The target was a polymerase nucleotidyl transferase domain-containing protein from unclassified Deltaproteobacteria, possibly represented by a single domain.

Target sequence: MRRMKLEKNVQKLLRVLKKEYHPEKIILFGSLPTGRVTPSSDVDLCIVKKNIPKRYWDRVKELAPILSENTDVGVDYVIWTPEEFNKELSENNFLKEEILKKGKILYECTV

Starting binder sequence: MTKRERVDSLIREGARRVQEFWSNEAERTEASARVIMSLAEQLSDAVHDLGGGPDDRMAVQQLSILALRAWREVTR

Computed backbone of the complex, before any changes:
């Protein structure tokens, strides 16, 4: 039940993000790709996008309406430039494992 | 107040305000949500100014999400 609800929301979010936000990469991580879904599990997304505001809060204000209007579950996310993606994962082995090793690439822009 | 102390203070205050927002129904107001969003913005700026480490940047990301969840709760 919960897993199917999360999967349905992920597909909706993927469609909306590609259409309205145009990221370079979307990676699903956390409980869903690892199969450790509980009744309180949320969607965890790593979103990589070029040309986003320098201030992180401005990024969140820009993205949050798109995500909140298109889900009925909680969504946790990080949003990074490609350069920041490499930096953050190089500096945090837990995130590197969760996102690169255990995560699932949902979308990656080709050229 | 040092830049380190300001970041630490904002993290503590943000966490406290988020906890109060969800634990006390009387605190689930637009005014309270706006305070949390202001703290998220201030923390974002303070961490940038400090040049903080990965834990500081994660705190910004976490408080930002929590602030917007609070806003959604009171404007839904």
């Amino acid at each position: 039940m919960r897993r199917m609800k999360l999967e349905k929301n992920v597909q909706k979010l993927l469609r909306v993000l590609k259409k309205e936000y145009h990221p370079e990469k979307i990676i699903l991580f956390g409980s869903l790709p690892t199969g450790r879904v509980t009744p309180s599990s949320d969607v965890d997304l790593c979103i990589v996008k070029k040309n986003i505001p320098k201030r992180y809060w401005d990024r969140v204000k820009e993205l949050a309406p798109i995500l909140s209007e298109n889900t009925d579950v909680g969504v946790d996310y990080v949003i990074w430039t490609p350069e920041e993606f490499n930096k953050e994962l190089s500096e945090n082995n837990f995130l590197k494992e969760e996102i690169l090793k255990k995560g699932k690439i949902l979308y990656e822009c080709t050229v | 107040m040092t830049k380190r102390e300001r970041v630490d203070s904002l993290i503590r205050e943000g966490a406290r305000r988020v906890q109060e927002f969800w634990s006390n129904e009387a605190e689930r107001t637009e005014a309270s949500a706006r305070v949390i969003m202001s703290l998220a913005e201030q923390l974002s700026d303070a961490v940038h100014d400090l040049g903080g480490g990965p834990d500081d940047r994660m705190a910004v990301q976490q408080l930002s999400i929590l602030a917007l969840r609070a806003w959604r709760e009171v404007t839904r």

All structures and binding effects described here were predicted by a model, and experiments might show otherwise.

## Trial 1: V60F/R69F

V60F/R69F, both in binder helix 3, was predicted to weaken binding greatly. Binder V60 had rested against target Y56, while binder R69 had formed salt bridges with target D42 and D76 and a hydrogen bond to the backbone of target V75. The variant could not be placed reliably on the target. Phenylalanine cannot replace those polar interactions and may also have been too bulky at position 60, but the effects were not separated. The starting design was retained.

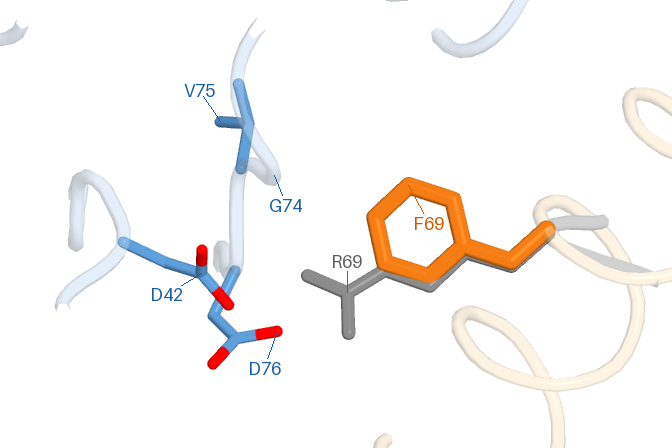
Binder R69F laid onto the earlier pose near target D42, G74, V75 and D76, with the old side chain in gray, the new one in orange and target residues in blue. Dashes in these pictures mark polar contacts in a single prediction; only those that persist from model to model count as bonds in the text.

## Trial 2: I65L

I65L, in helix 3, was predicted to be neutral. Leucine lay against target D76 and Y77 as isoleucine had, suggesting that this site accepted either of these similarly sized aliphatic side chains. Binder R69 lost its hydrogen bond to the target V75 backbone at no evident net cost. The mutation was not adopted.

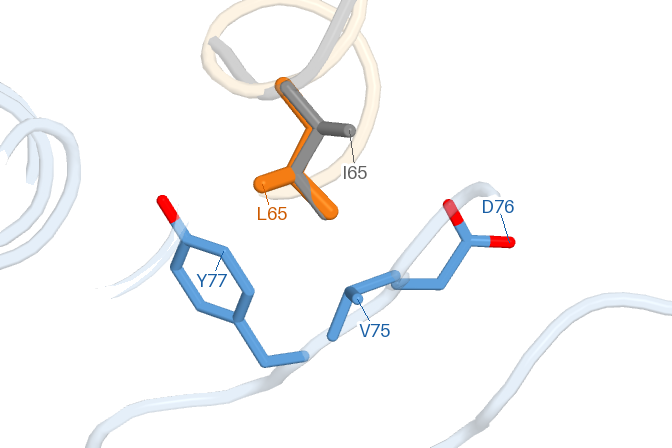
Binder I65L beside target V75, D76 and Y77.

## Trial 3: E25P/H48E

E25P/H48E was favored by the calculation. Binder position 25, in a loop, made no persistent contact with the target before or after. In helix 2, H48 had also lacked a stable partner, whereas E48 just reached target K54 and R55. A carboxylate may have suited this basic patch, and proline may have stiffened the loop, but neither mutation could be credited alone. The pair was carried forward.

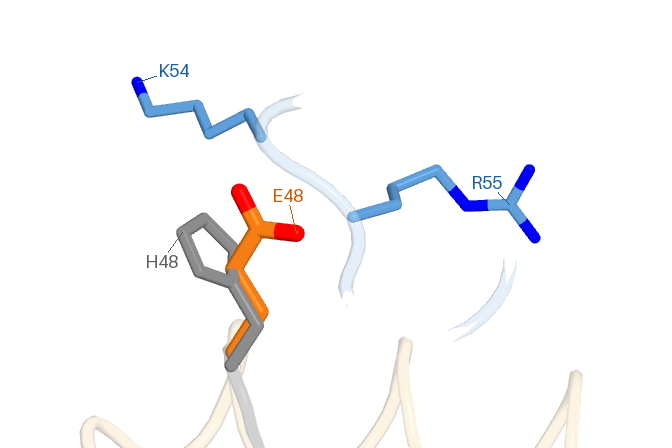
Binder H48E beside target K54 and R55.

## Trial 4: V35E

For V35E, in helix 2, the predicted effect was negative. Neither valine nor glutamate engaged the target consistently, so the contacts did not explain the result. The mutation was discarded.

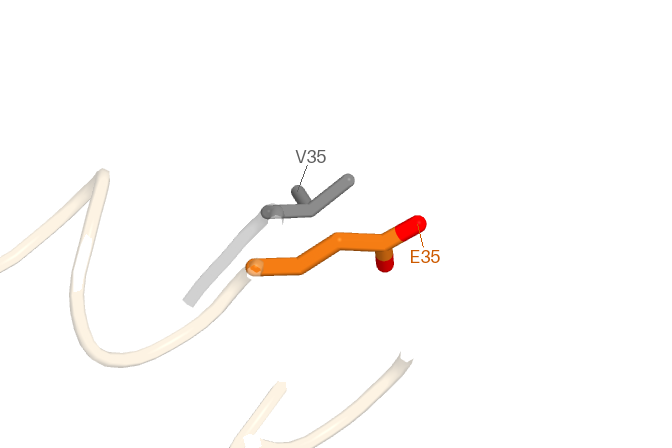
Binder V35E, with no target residue close enough to be drawn.

## Trial 5: I65S/R69Y

I65S/R69Y, in helix 3, was predicted to be highly deleterious. Binder I65 had been seated against target D76 and Y77, but serine only grazed these residues and V75. Binder Y69 lay along target G74 and V75 and hydrogen-bonded to the backbone of V75 and D76, without arginine's salt bridge to D76. Binder L68 also exchanged target W57 for Y77, and a hydrogen bond from binder R72 moved from the backbone of target S68 to that of V73. The new contacts apparently did not make up for the lost charge pair and nonpolar surface. Neither mutation was kept.

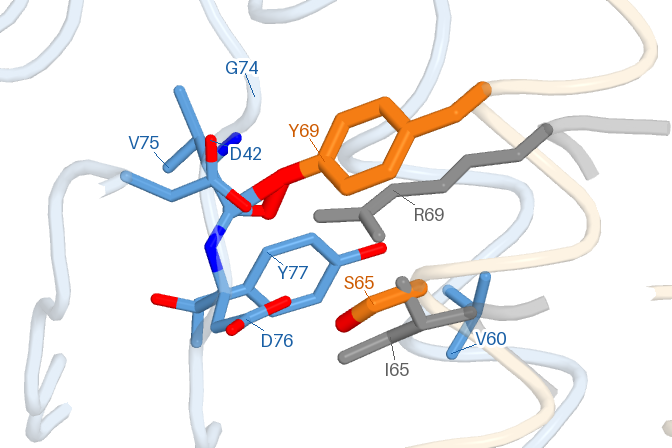
Binder R69Y and I65S with target D42, V60, G74, V75, D76 and Y77.

## Trial 6: R69K

R69K, in helix 3, was predicted to strengthen binding. Lysine preserved the salt bridge with target D76 but gave up the hydrogen bond to the target V75 backbone. In helix 2, binder S44 gained a hydrogen bond to the backbone of target Y56. This suggested that the positive charge mattered more than the V75 bond, and that the benefit might have come from a small adjustment elsewhere in the interface. R69K joined E25P/H48E in the best design so far.

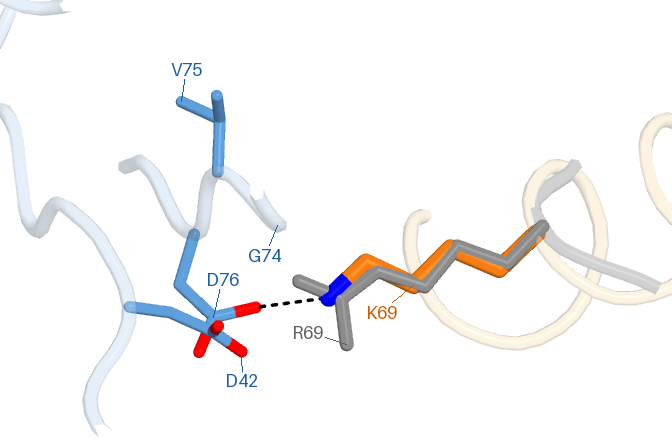
Binder R69K near target D42, G74, V75 and D76.

## Trial 7: E41P/M58L/K69F

The calculation strongly disfavored E41P/M58L/K69F, and gave no dependable bound arrangement. Binder E41, in helix 2, had contacted target R55 and W57 and paired its charge with R55. In helix 3, M58 had touched target L95, and K69 had paired with target D76. The variant thus removed charged partners from both helices and introduced a proline likely to distort helix 2. Any of these could have contributed, and the set was rejected.

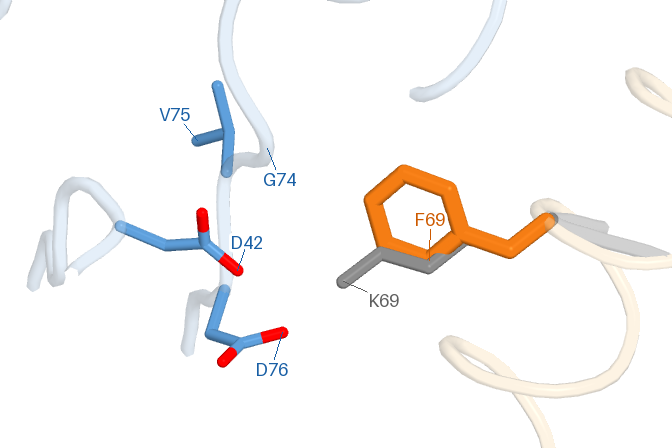
Binder K69F laid onto the earlier pose near target D42, G74, V75 and D76.

## Trial 8: S44D/D45Q

S44D/D45Q, in helix 2, was predicted to weaken binding. Binder D44 kept the serine's hydrogen bonds to the backbone of target Y56 and W57 and added contact with W57. However, Q45 offered target R55 only a hydrogen bond where D45 had formed a salt bridge, and binder E41 lost both its salt bridge and its packing with R55. Binder I65 also traded target D76 for V60. Poorer charge pairing around target R55 was a plausible cause, even though the binder's net charge was unchanged. The pair was not adopted.

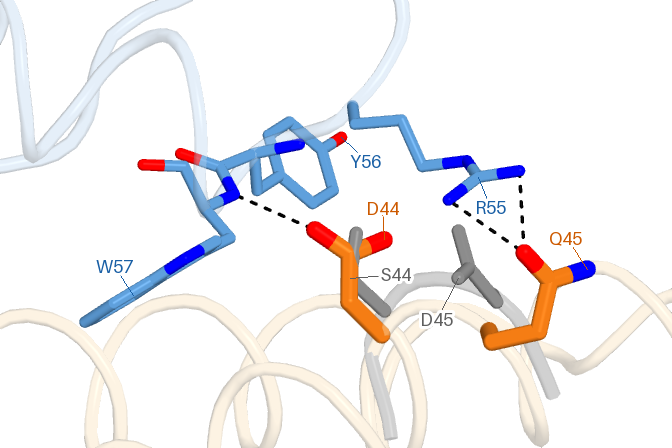
Binder S44D and D45Q with target R55, Y56 and W57.

## Trial 9: R57N/I65W

R57N/I65W, in helix 3, had a large negative predicted effect. Binder R57 had formed salt bridges with target E88 and E91, despite the nearby positive charge of target K87, and binder I65 had contacted target D76 and Y77. The variant's position on the target was uncertain. Asparagine lacks the reach and charge of arginine, and tryptophan may have overfilled a site that had accepted isoleucine and leucine. Both mutations were dropped.

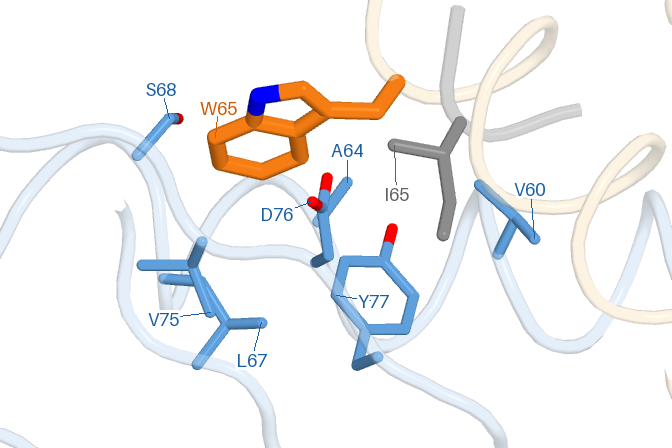
Binder I65W with target V60, A64, L67, S68, V75, D76 and Y77.

## Trial 10: E48F/S64R

E48F/S64R was predicted to weaken binding substantially. In the best design so far, binder E48 in helix 2 formed a salt bridge with target K54, whereas F48 found no lasting partner. In helix 3, S64 had fitted against target W57 and V60, but R64 met target Y56 instead, and the binder shifted.

Binder M37 and E41 gained hydrogen bonds with target W57, and binder M58 reached target F94. Meanwhile, binder A40 left target W57, E41 no longer lay against target R55, and S44 lost its bond to the target Y56 backbone. Arginine may have been too long for the space at position 64, although the lost salt bridge could also have mattered. The variant was set aside.

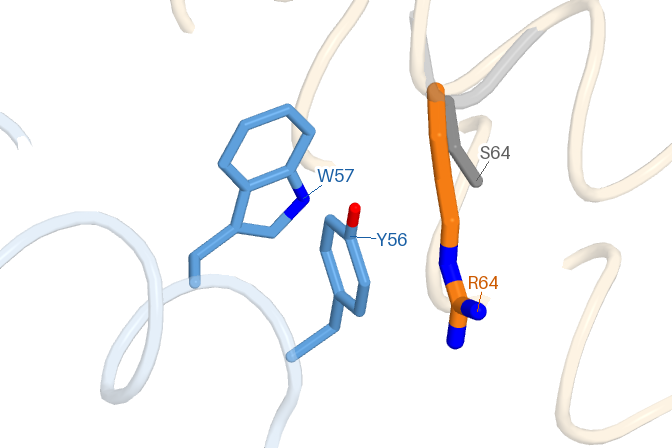
Binder S64R near target Y56 and W57, with the old binder laid onto the new pose.

## Trial 11: A40K/Q61A/L68N

A40K/Q61A/L68N was strongly disfavored by the calculation. Binder A40, in helix 2, had sat against target W57. In helix 3, Q61 had contacted target Y56 and V78, and L68 had covered target W57, V60 and A64. No credible complex emerged for the variant. Placing charged and polar groups against the largely nonpolar surface around target W57 may have been costly, as may shortening residue 61. None of the mutations was retained.

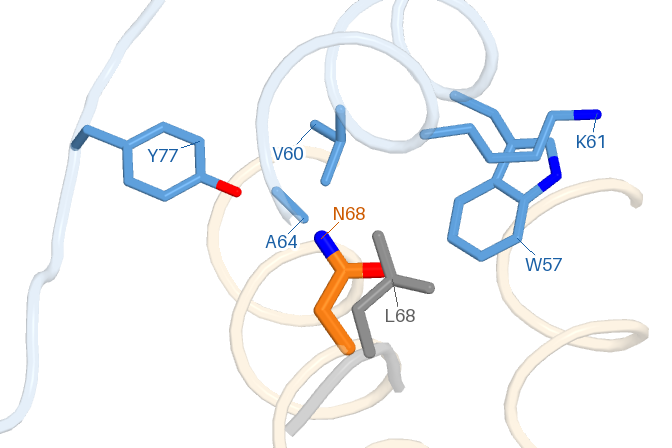
Binder L68N laid onto the earlier pose near target W57, V60, K61, A64 and Y77.

## Trial 12: A40K/S64Q

A40K/S64Q was also predicted to be highly deleterious, with no well-defined binding mode. Binder A40 and S64 had flanked target W57 from helices 2 and 3, with S64 also touching target V60. Both are small, and their longer replacements probably crowded the tryptophan, though the individual contributions were unresolved. The best design so far was unchanged.

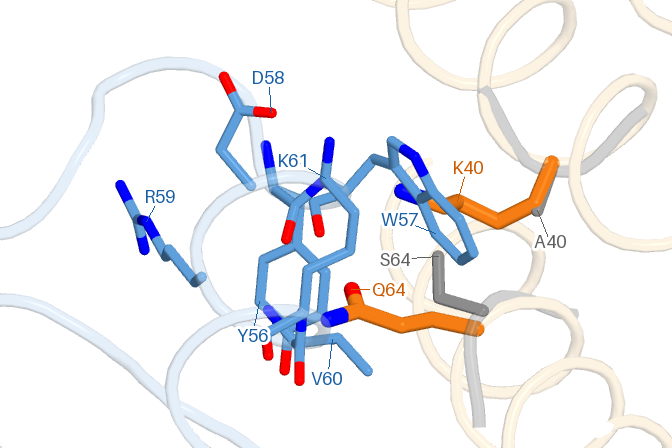
Binder S64Q and A40K laid onto the earlier pose near target Y56, W57, D58, R59, V60 and K61.

## Trial 13: S64V/L68F/K69R

For S64V/L68F/K69R, all in helix 3, the predicted effect was strongly negative. Locally, little was lost. Binder V64 still touched target W57 and V60, F68 added target K61 to the leucine's contacts, and R69 kept the salt bridge with target D76 while regaining the V75 backbone bond. Elsewhere, binder S44 lost its hydrogen bonds to the backbone of target Y56 and W57, and binder I65 lost contact with target D76. The added bulk at positions 64 and 68 may have disturbed the seating of both helices. The set was discarded.

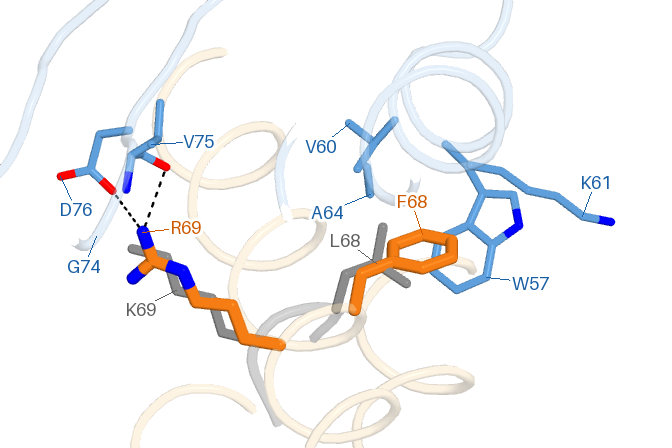
Binder L68F and K69R with target W57, V60, K61, A64, G74, V75 and D76.

## Trial 14: E41A/R57N/I65V

E41A/R57N/I65V was predicted to weaken binding severely, and the variant could not be docked with any certainty. Binder E41 in helix 2 had paired with target R55 and touched W57, while R57 in helix 3 had paired with target E88 and E91. Neither alanine nor asparagine could sustain those salt bridges, and valine offered less surface than binder I65 had presented to target D76 and Y77. These losses may have compounded one another. The mutations were not carried forward.

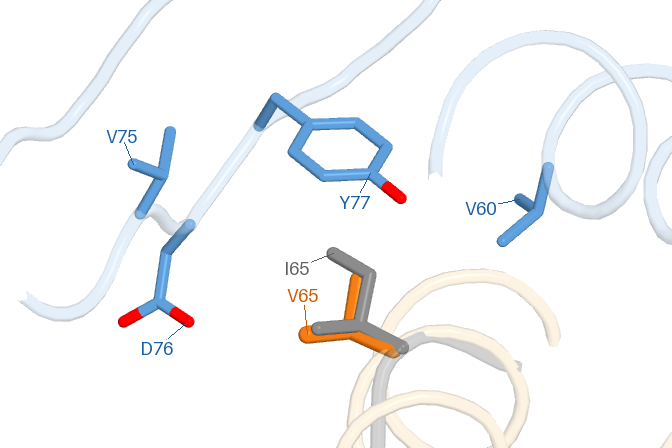
Binder I65V laid onto the earlier pose near target V60, V75, D76 and Y77.

## Trial 15: P54S

P54S, at the start of helix 3, was strongly disfavored by the calculation. Proline had only brushed target E91, whereas serine hydrogen-bonded to target E88 and N92. Binder M58 gained contact with target V78, and binder L68 with target K61, but binder S44 again lost its bonds to the backbone of target Y56 and W57. Proline's rigidity may have helped to set the helices in place, a role that the added polar contacts would not replace. P54 was retained.

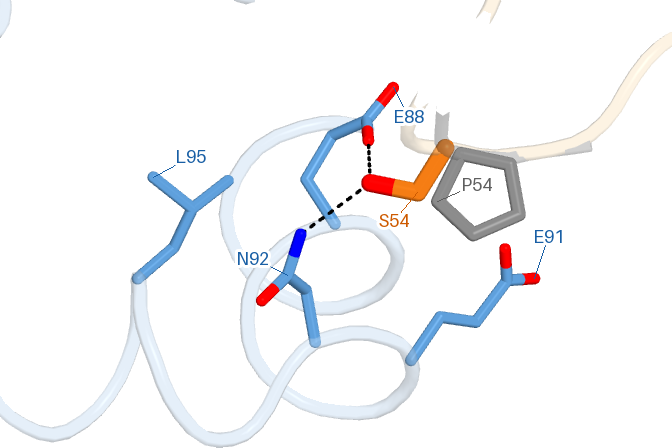
Binder P54S with target E88, E91, N92 and L95.

## Trial 16: Q61R/L68A/K69R

Q61R/L68A/K69R, in helix 3, was predicted to be beneficial. Binder R61 preserved the glutamine's contacts with target Y56 and V78 and added a salt bridge with target E88. Binder A68 only skimmed target W57, V60 and A64, and R69 held the salt bridge with target D76 while restoring the V75 backbone bond. Binder S44 gained contact with target R55 but lost its bond to the target Y56 backbone, M58 left target L95, and E41 came near the like-charged target D58.

The new salt bridge was a plausible source of the gain, though no variant isolated it. Extensive packing from position 68 appeared dispensable in this combination, which became the best design so far.

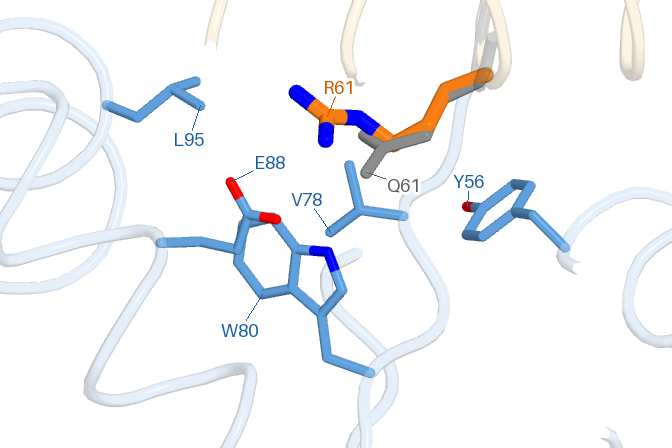
Binder Q61R with target Y56, V78, W80, E88 and L95.

## Trial 17: M37Y/A40S/R69Y

M37Y/A40S/R69Y had a large negative predicted effect and yielded no trustworthy placement on the target. Binder M37 and A40, in helix 2, had both lain against target W57, and R69, in helix 3, had engaged target D76 and the V75 backbone. Changing the size and polarity of the residues around the tryptophan may have spoiled the fit, and tyrosine again removed the charge facing D76. The variant was rejected.

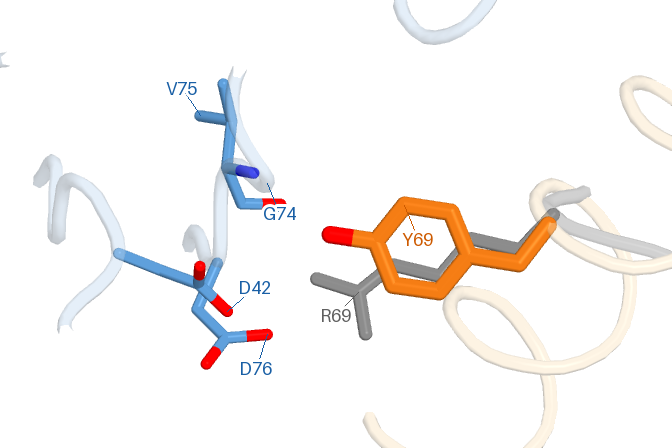
Binder R69Y laid onto the earlier pose near target D42, G74, V75 and D76.

## Final design

The best design overall came from trial 16 and carried E25P/H48E/Q61R/L68A, with position 69 returned to its original arginine. It was predicted to bind far more strongly than the starting design, and its interface was modelled with confidence.

Final binder sequence: MTKRERVDSLIREGARRVQEFWSNPAERTEASARVIMSLAEQLSDAVEDLGGGPDDRMAVRQLSILAARAWREVTR

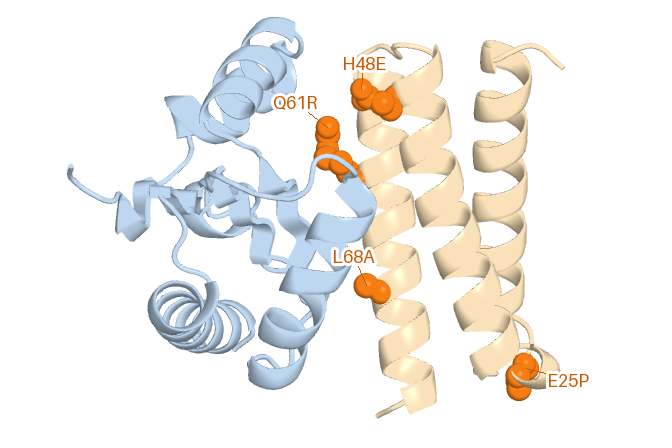
The final complex, with the target in pale blue, the binder in pale orange and side chains that differ from the start as orange spheres.

## What the predictions favored

The predictions favored a close fit around target W57, provided by binder M37, A40, S64 and A67, with binder S44 hydrogen-bonding to its backbone. Small residues appeared best suited to binder positions 40 and 64, and leucine or alanine was accommodated at 68. Binder V60 rested on target Y56, and isoleucine or leucine at binder position 65 suited target D76 and Y77.

Complementary charges surrounded this center. Acidic binder residues E41, D45 and E48 paired with target R55 and K54, while binder R57 and R61 faced the acidic patch of target E88 and E91. Target D76 was best matched by lysine or arginine at binder position 69.

Variants were disfavored when they enlarged binder residues 40 or 64, placed an aromatic residue at 69, or removed these charge pairs, although that evidence came from combined mutations. The single mutations P54S and V35E were also predicted to be deleterious, so residues with little or no target contact could not be assumed free to change.